Scientist: What surface of the target does the binder cover?

Colleague: A mostly helical face of the flagellar protein FliT from Clostridium cavendishii DSM 21758, where hydrophobic and charged side chains mingle. These structures and all changes in binding are computed, with nothing measured in a lab.

Scientist: Here is the target sequence: MDNLLEELLIEYRNISLKLIEDLNQDKYEFLEQGLERKDAIQQEIDGLNFSKDKFIELSKNLELETINNKLYEITMIKRNEAKDELTKINKTRQMRNNYNTANKTISFFNAEI

And here is the starting design, a 63-residue minibinder: SAREEGRRAFRAYRRAKEELESSGSPSEDIEELLATGAILALVYLLVSIVRFFNRFFRRFFSQ

The predicted pose of the binder on its target:
């Protein structure tokens, strides 16, 4: 029980570390698989019986909070970079199409965000 | 779900990127699609990260 919990939390950490590394290199091929496996790990942990103290101890030893914060920060940076690129594209398009507005595609994706 | 939306957005991003690489000289419409898809995928990743954190961490760390 506790050995399985530790193995699952180690895998959770390793996936988060890989996502951080991949995002730093603008690699997104693993993103879907990583999120799917992290969700499966959470479901497996939800099915286990373990002490609260043991979970906290393992999480601290594996630095899960620190690693999660790092993943959040790099993801936010990458999202902001993509938003800036979209702004540049729209500004360039407005300069070219000052009197001819072609906004259908932009409006569709803005509504999804 | 936000996770399922993120998976769809990521697949759309990969498809657009592959078309960009095969075309060699992308139009502004393709560049816009890539930037929009990346934003969408990364927003859904942010939501998933927050949900994982709250589900794993806050439930046990709120002493």
């Amino acid at each position: 029980m506790d050995n399985l919990l530790e193995e699952l939390l180690i895998e959770y950490r390793n996936i988060s570390l890989k996502l951080i590394e991949d995002l730093n290199q603008d690699k997104y091929e693993f993103l879907e698989q990583g999120l799917e496996r992290k969700d499966a790990i959470q479901q497996e942990i939800d099915g286990l019986n373990f002490s609260k103290d043991k979970f906290i101890e393992l999480s601290k030893n594996l630095e899960l909070e620190t690693i999660n914060n790092k993943l959040y920060e790099i993801t936010m940076i990458k999202r902001n970079e993509a938003k800036d690129e979209l702004t540049k594209i729209n500004k360039t398009r407005q300069m070219r199409n000052n009197y001819n507005t072609a906004n259908k595609t932009i409006s569709f994706f803005n509504a999804e965000i | 779900s936000a996770r399922e939306e993120g998976r769809r957005a990521f697949r759309a991003y990969r498809r657009a990127k592959e078309e960009l690489e095969s075309s060699g000289s992308p139009s502004e419409d393709i560049e816009e699609l890539l930037a929009t898809g990346a934003i969408l995928a990364l927003v859904y990743l942010l939501v998933s990260i927050v949900r994982f954190f709250n589900r794993f961490f806050r439930r046990f760390f709120s002493q």

How does it sit?

Colleague: Its second helix runs along the target, from around target R93 to target F55, while its first helix meets target Y28, E32 and D39. Each variant carries swaps in the binder and is compared with the incumbent, the best design so far.

Scientist: What do D29S, L45M, F53L and F60Y do together?

Colleague: Predicted binding is reduced. In the start, binder D29 pairs with target R93, L45 lies against target L31, L35 and T75, and the phenylalanines touch target E65, F55 and I56. The variant has no reliable pose, so the cause is unclear.

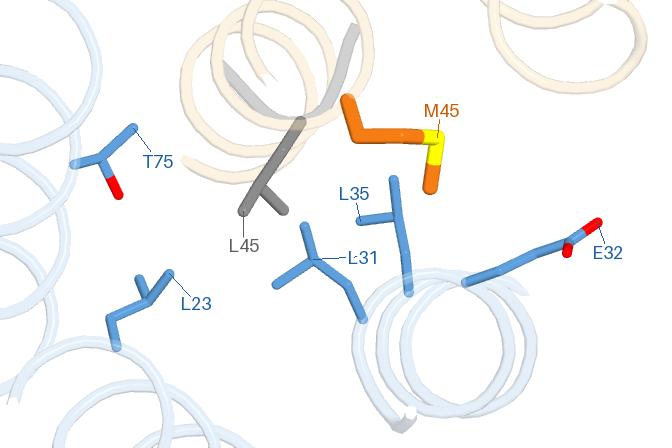
L45M is shown near target L31, L35 and T75, with the old side chain gray, the new one orange and target residues blue. These views use one predicted model apiece and draw its polar contacts as dashes; the text goes by what most predictions agree on, which may be fewer bonds.

Scientist: And A38I, in the second helix?

Colleague: It is expected to enhance affinity. Alanine only grazes target A82, whereas isoleucine rests against both A82 and Y28, probably burying hydrophobic surface that a methyl group cannot reach. This becomes the incumbent.

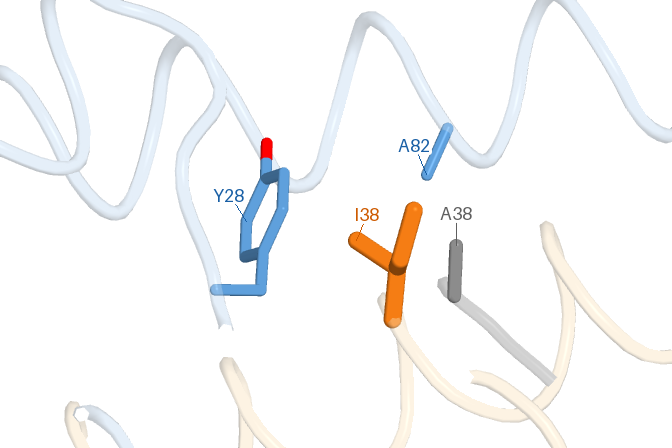
A38I is shown with target Y28 and A82.

Scientist: How about Y44W, R51T and N54T?

Colleague: The calculation favors them, and all are kept. Tryptophan retains tyrosine's contact with target L35 and hydrogen bond to D39, and its larger ring also covers target E32 and E36. Binder position 51 gives up target Q42, and 54 has no steady partner either way. Elsewhere, binder R59 gains contacts with target I45 and F50. Tryptophan is a plausible contributor, but this variant doesn't isolate it.

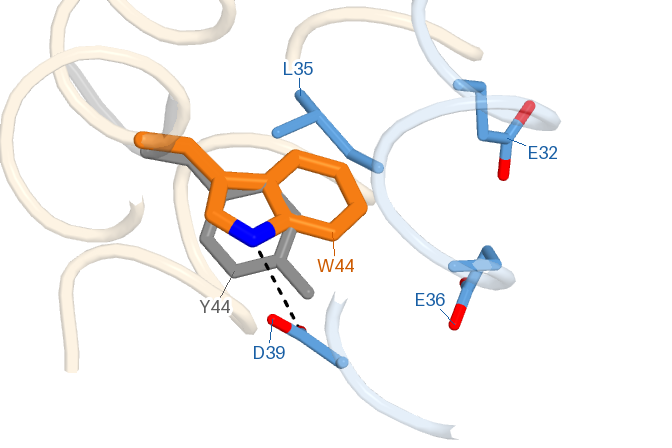
Y44W is shown with target E32, L35, E36 and D39.

Scientist: What about R3M, E32A, I39M and L45F?

Colleague: That variant ranks far worse and cannot be placed with confidence. It removes the charges that pair binder R3 with target D39 and binder E32 with target R93. It also reshapes the side chains facing target A82 and L86, and target L35, L71 and T75. Any of these could matter.

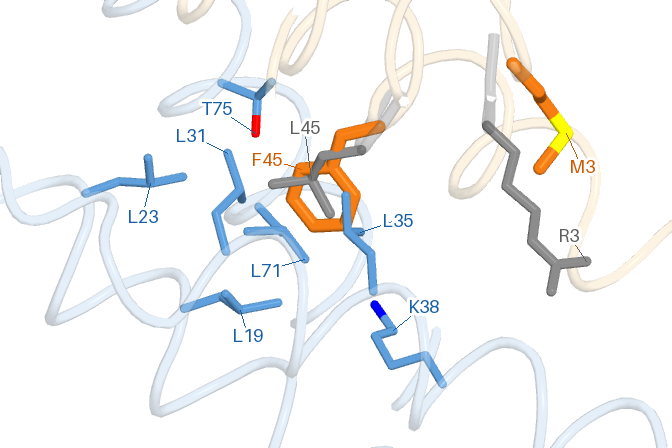
L45F and R3M are shown in a view including target L35, K38, L71 and T75.

Scientist: And F60R alone, near the binder's C terminus?

Colleague: Predicted binding is essentially unchanged. Phenylalanine lies against target F50, S51, K52 and F55; arginine instead forms a salt bridge with target D46. Neighboring binder R59 loses its hold on target I45 and F50, so gains and losses may cancel. The incumbent stays.

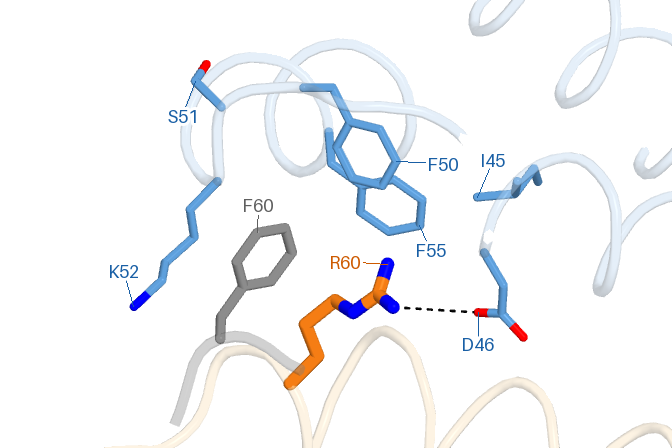
F60R is shown with target D46, F50, K52 and F55.

Scientist: How do T36V, W44Y and F52L fare?

Colleague: They rank worse. Valine sits more closely on target L86, but tyrosine keeps only target L35 from tryptophan's contacts. Leucine at 52 leaves target Y12 for K38 and D39, staying beside Q42. Smaller side chains at 44 and 52 may cover the surface less well.

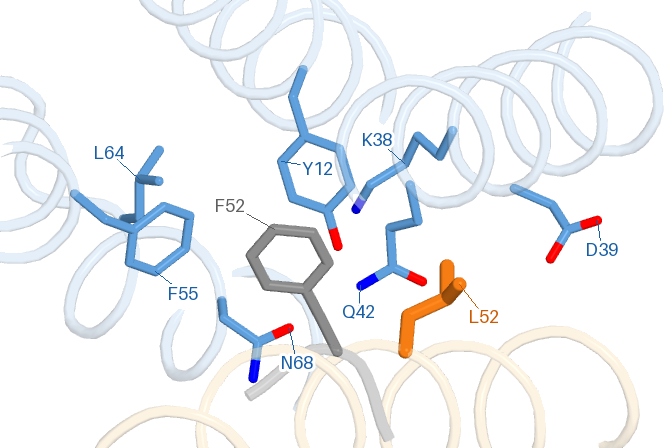
F52L is shown with target Y12, K38, D39 and Q42.

Scientist: What happens with I38Y, L45F and L46D?

Colleague: A large drop in affinity is expected, and no dependable pose emerges. Rings replace the aliphatic side chains facing target Y28 and A82, and target L35 and L71. Aspartate puts a short, charged group where leucine meets target Y72, T75 and M76. Crowding or the cost of burying a charge could be responsible.

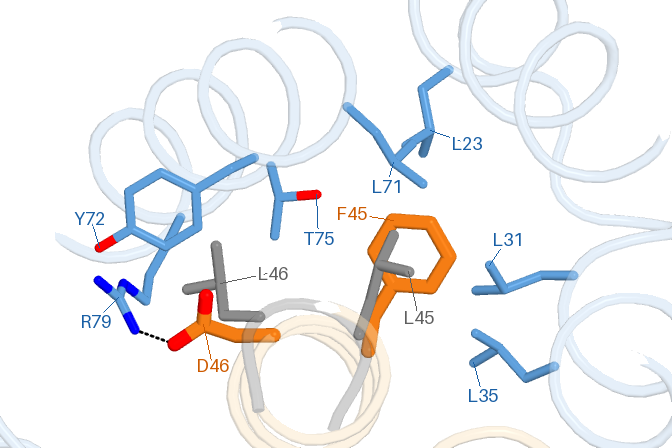
L45F and L46D are shown with target L35, L71, Y72 and T75.

Scientist: And F10A, E31L and W44Y?

Colleague: The calculation disfavors the set. Alanine, in the first helix, keeps target E32 but loses Y28. Leucine removes a negative charge near target E85 and touches I89, which looks helpful. Tyrosine at 44, however, has no steady contact at all. The blame can't be divided here.

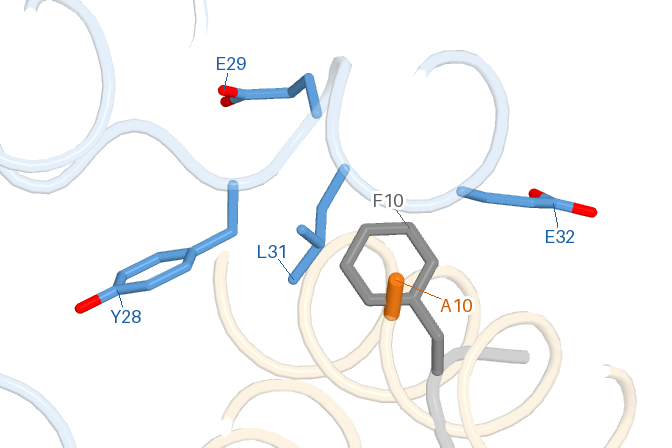
F10A is shown with target Y28, E29, L31 and E32.

Scientist: What about R7W, F10S and E32D?

Colleague: Predicted binding is sharply reduced. Tryptophan forfeits binder R7's salt bridge to target E36 and finds no replacement, while serine loses target Y28. The shorter aspartate still reaches target L86 and R93. Binder K17 also parts from target E29, so a loosened first helix is one possible explanation.

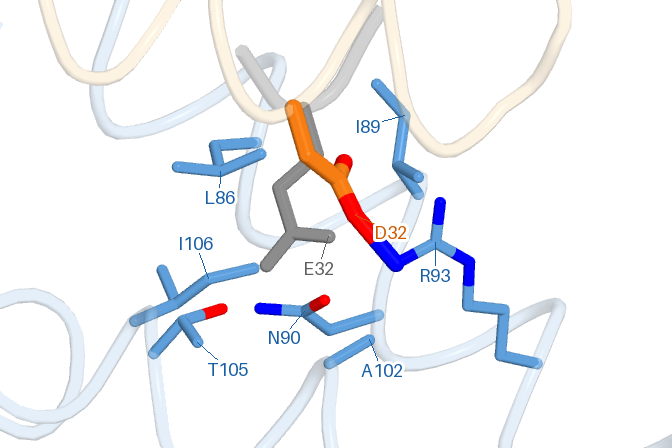
E32D is shown with target L86, I89 and R93.

Scientist: And W44Y by itself?

Colleague: It is expected to reduce affinity. Tyrosine holds target L35 but loses E32, E36 and the hydrogen bond to D39, and binder A41 and L42 slip off target L31 and L23. This isolates the preference for tryptophan, probably for its broader ring, and may partly explain the earlier setbacks containing W44Y.

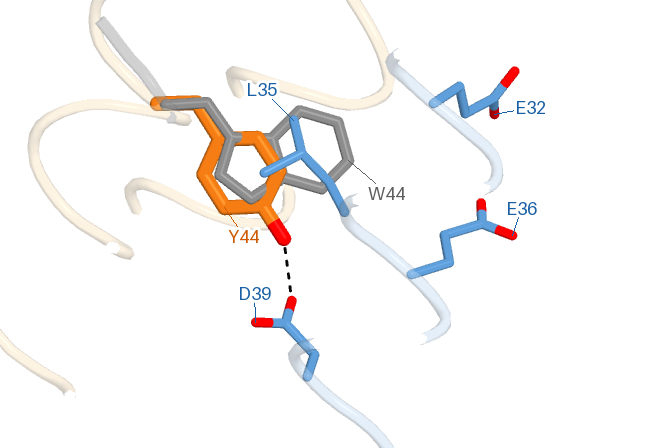
W44Y is shown with target E32, L35, E36 and D39.

Scientist: How about L46F, F56L and R59E?

Colleague: The variant ranks worse. Phenylalanine at 46 keeps target Y72 and M76 but loses T75. Leucine at 56 trades target I45 and F50 for E65, retaining F55. Glutamate cannot donate arginine's hydrogen bonds to the target backbone at I45, D46 and L48, and lies by target K52 and F55 instead. This end seems to settle less favorably.

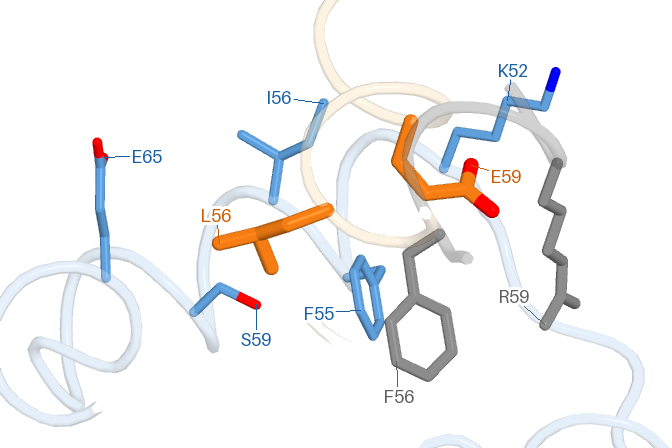
R59E and F56L are shown with target K52, F55 and E65, with the old binder laid onto the new pose.

Scientist: What do F10N, L45F and L46Y give?

Colleague: They are strongly disfavored, with no trustworthy pose. Asparagine replaces the ring on target Y28, and aromatics replace the leucines around target T75. Every variant with L45F has lost its pose, suggesting little room between target L35 and L71, though that swap never comes alone.

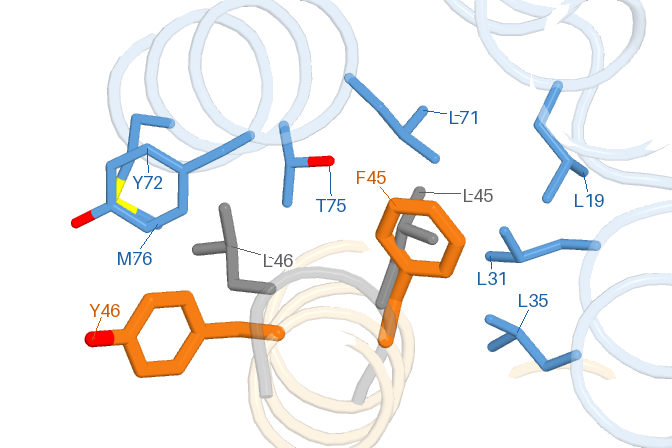
L45F and L46Y are shown with target L35, L71, Y72 and T75.

Scientist: And R7K, L46K and F52V?

Colleague: Predicted binding holds about level, so the incumbent remains. Lysine at 7 preserves the salt bridge to target E36, and valine still touches target Y12 and Q42. Lysine at 46 loses target T75 but keeps Y72 and M76, perhaps lying along them with its charge exposed to water.

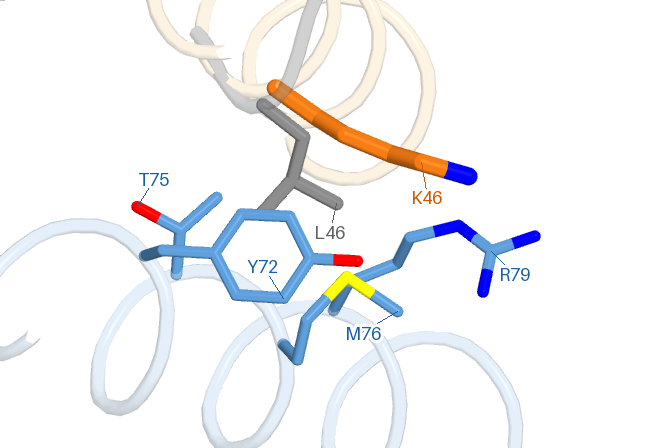
L46K is shown with target Y72, T75, M76 and R79.

Scientist: What about R3Q, R7H, E31L and F60L?

Colleague: They rank about the same and aren't kept. The salt bridges to target D39 and E36 disappear, though histidine touches E36 and hydrogen-bonds to target E32. Leucine at 31 again finds target I89, while leucine at 60 only brushes target K52. Either those losses matter little or the gains offset them.

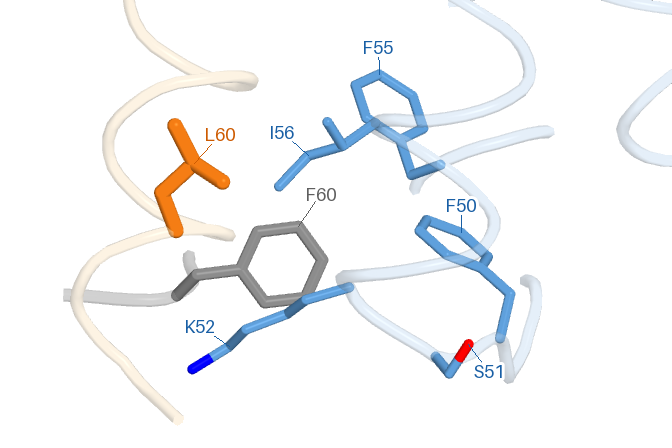
F60L is shown with target F50, S51, K52 and F55.

Scientist: How do A41I, S48E, F60R and Q63N compare?

Colleague: Predicted binding is improved, making this the incumbent. Isoleucine extends alanine's contact with target L31 to E32 and L35. Where serine hardly reaches the target, glutamate forms a salt bridge with K38 and hydrogen bonds to Y12 and Q42. Binder R60 bonds to the target backbone at D46 and L48, while position 63 stays free. Since F60R alone is neutral, the better reach at 41 and 48 is the likelier explanation.

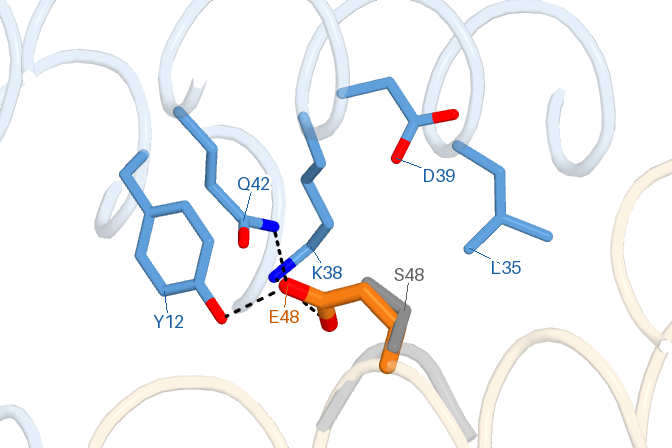
S48E is shown with target Y12, L35, K38 and Q42.

Scientist: And R3M, E32D, L45V and F53P?

Colleague: These rank much worse. Methionine loses the salt bridge to target D39, and aspartate keeps target R93 but loses L86. Valine gives up target L19 while retaining L35, L71 and T75. Proline abandons target F55, L64 and E65. Lacking a backbone NH, it may also disrupt the binder's helix, making it a leading suspect.

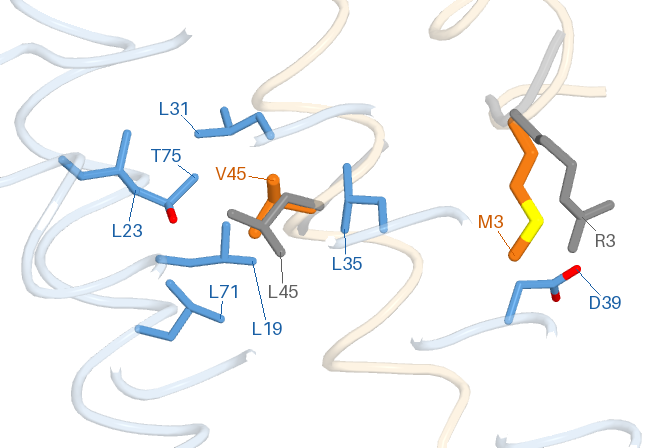
L45V and R3M are shown with target L19, L35, D39 and L71.

Scientist: What happens with D29E, I41V and I49F?

Colleague: Affinity is expected to fall steeply. Glutamate keeps the charge at 29 yet loses the salt bridge to target R93. Valine holds only target L31, and phenylalanine keeps target N68 and Y72 but loses L71. Binder E48 also loses its hydrogen bond to target Y12, hinting that the helix sits differently.

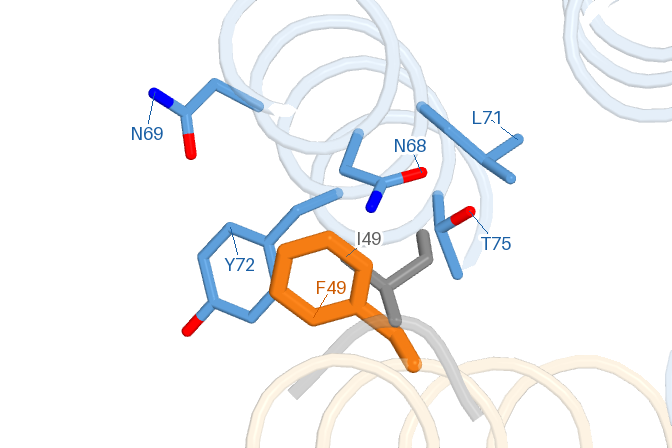
I49F is shown with target N68, L71 and Y72.

Scientist: And F10A, V43T and L45V?

Colleague: The calculation favors this set, and it is kept. Alanine loses target Y28 and E29, and valine at 45 loses target L19. Threonine adds a hydroxyl that hydrogen-bonds to target R79, which the old valine only grazes. Binder I39, L42 and F52 gain target R79, L23 and L9 respectively, perhaps through closer seating. F10A and L45V both appear in earlier losing variants, so a set's outcome doesn't settle each swap's worth.

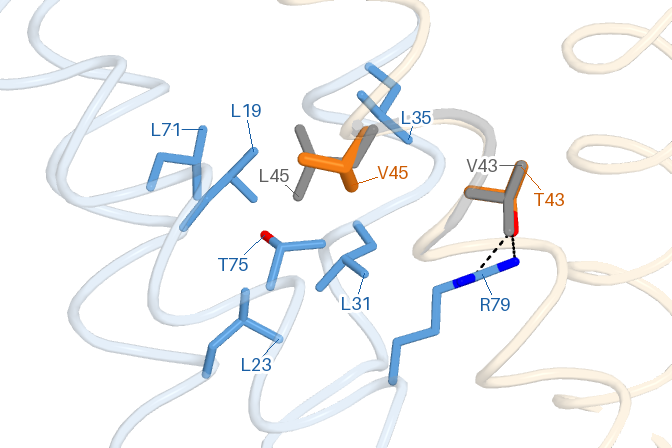
L45V and V43T are shown with target L35, L71, T75 and R79.

Scientist: Which design is best overall?

Colleague: That last one, which ranks far better than the start and has a confidently predicted interface. It carries F10A, A38I, A41I, V43T, Y44W, L45V, S48E, R51T, N54T, F60R and Q63N.

Its sequence is: SAREEGRRAARAYRRAKEELESSGSPSEDIEELLATGIILILTWVLVEIVTFFTRFFRRRFSN

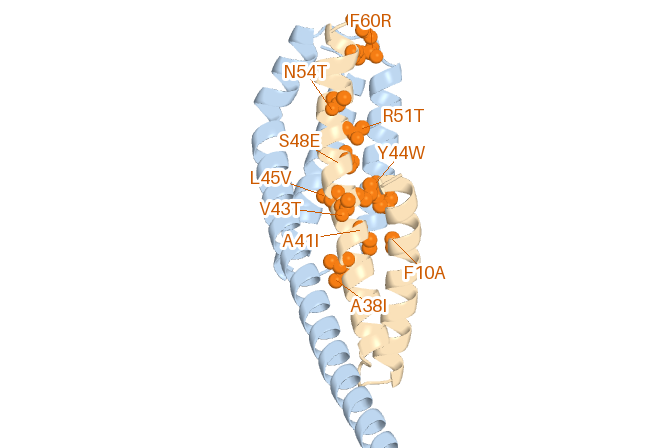
The final complex is shown with the target pale blue, the binder pale orange and side chains that differ from the start as orange spheres.

Scientist: So what does this target want from a binder?

Colleague: The predictions favor a largely hydrophobic second helix. The clearest preferences are isoleucine at binder 38, against target Y28 and A82, and tryptophan at 44, across target E32, L35 and E36. The best design also has aliphatic side chains at 39, 41, 42, 45, 46 and 49, and phenylalanines at 52 and 56.

Polar partners appear useful, though the evidence comes from combined swaps: binder E48 for target K38, Y12 and Q42, binder T43 for target R79, and binder D29 and E32 for target R93. Binder positions 3, 7 and 60 seem more forgiving.

The predictions argue against tyrosine at 44 and, less certainly, against rings at 45 or 49, aspartate at 46 and proline at 53.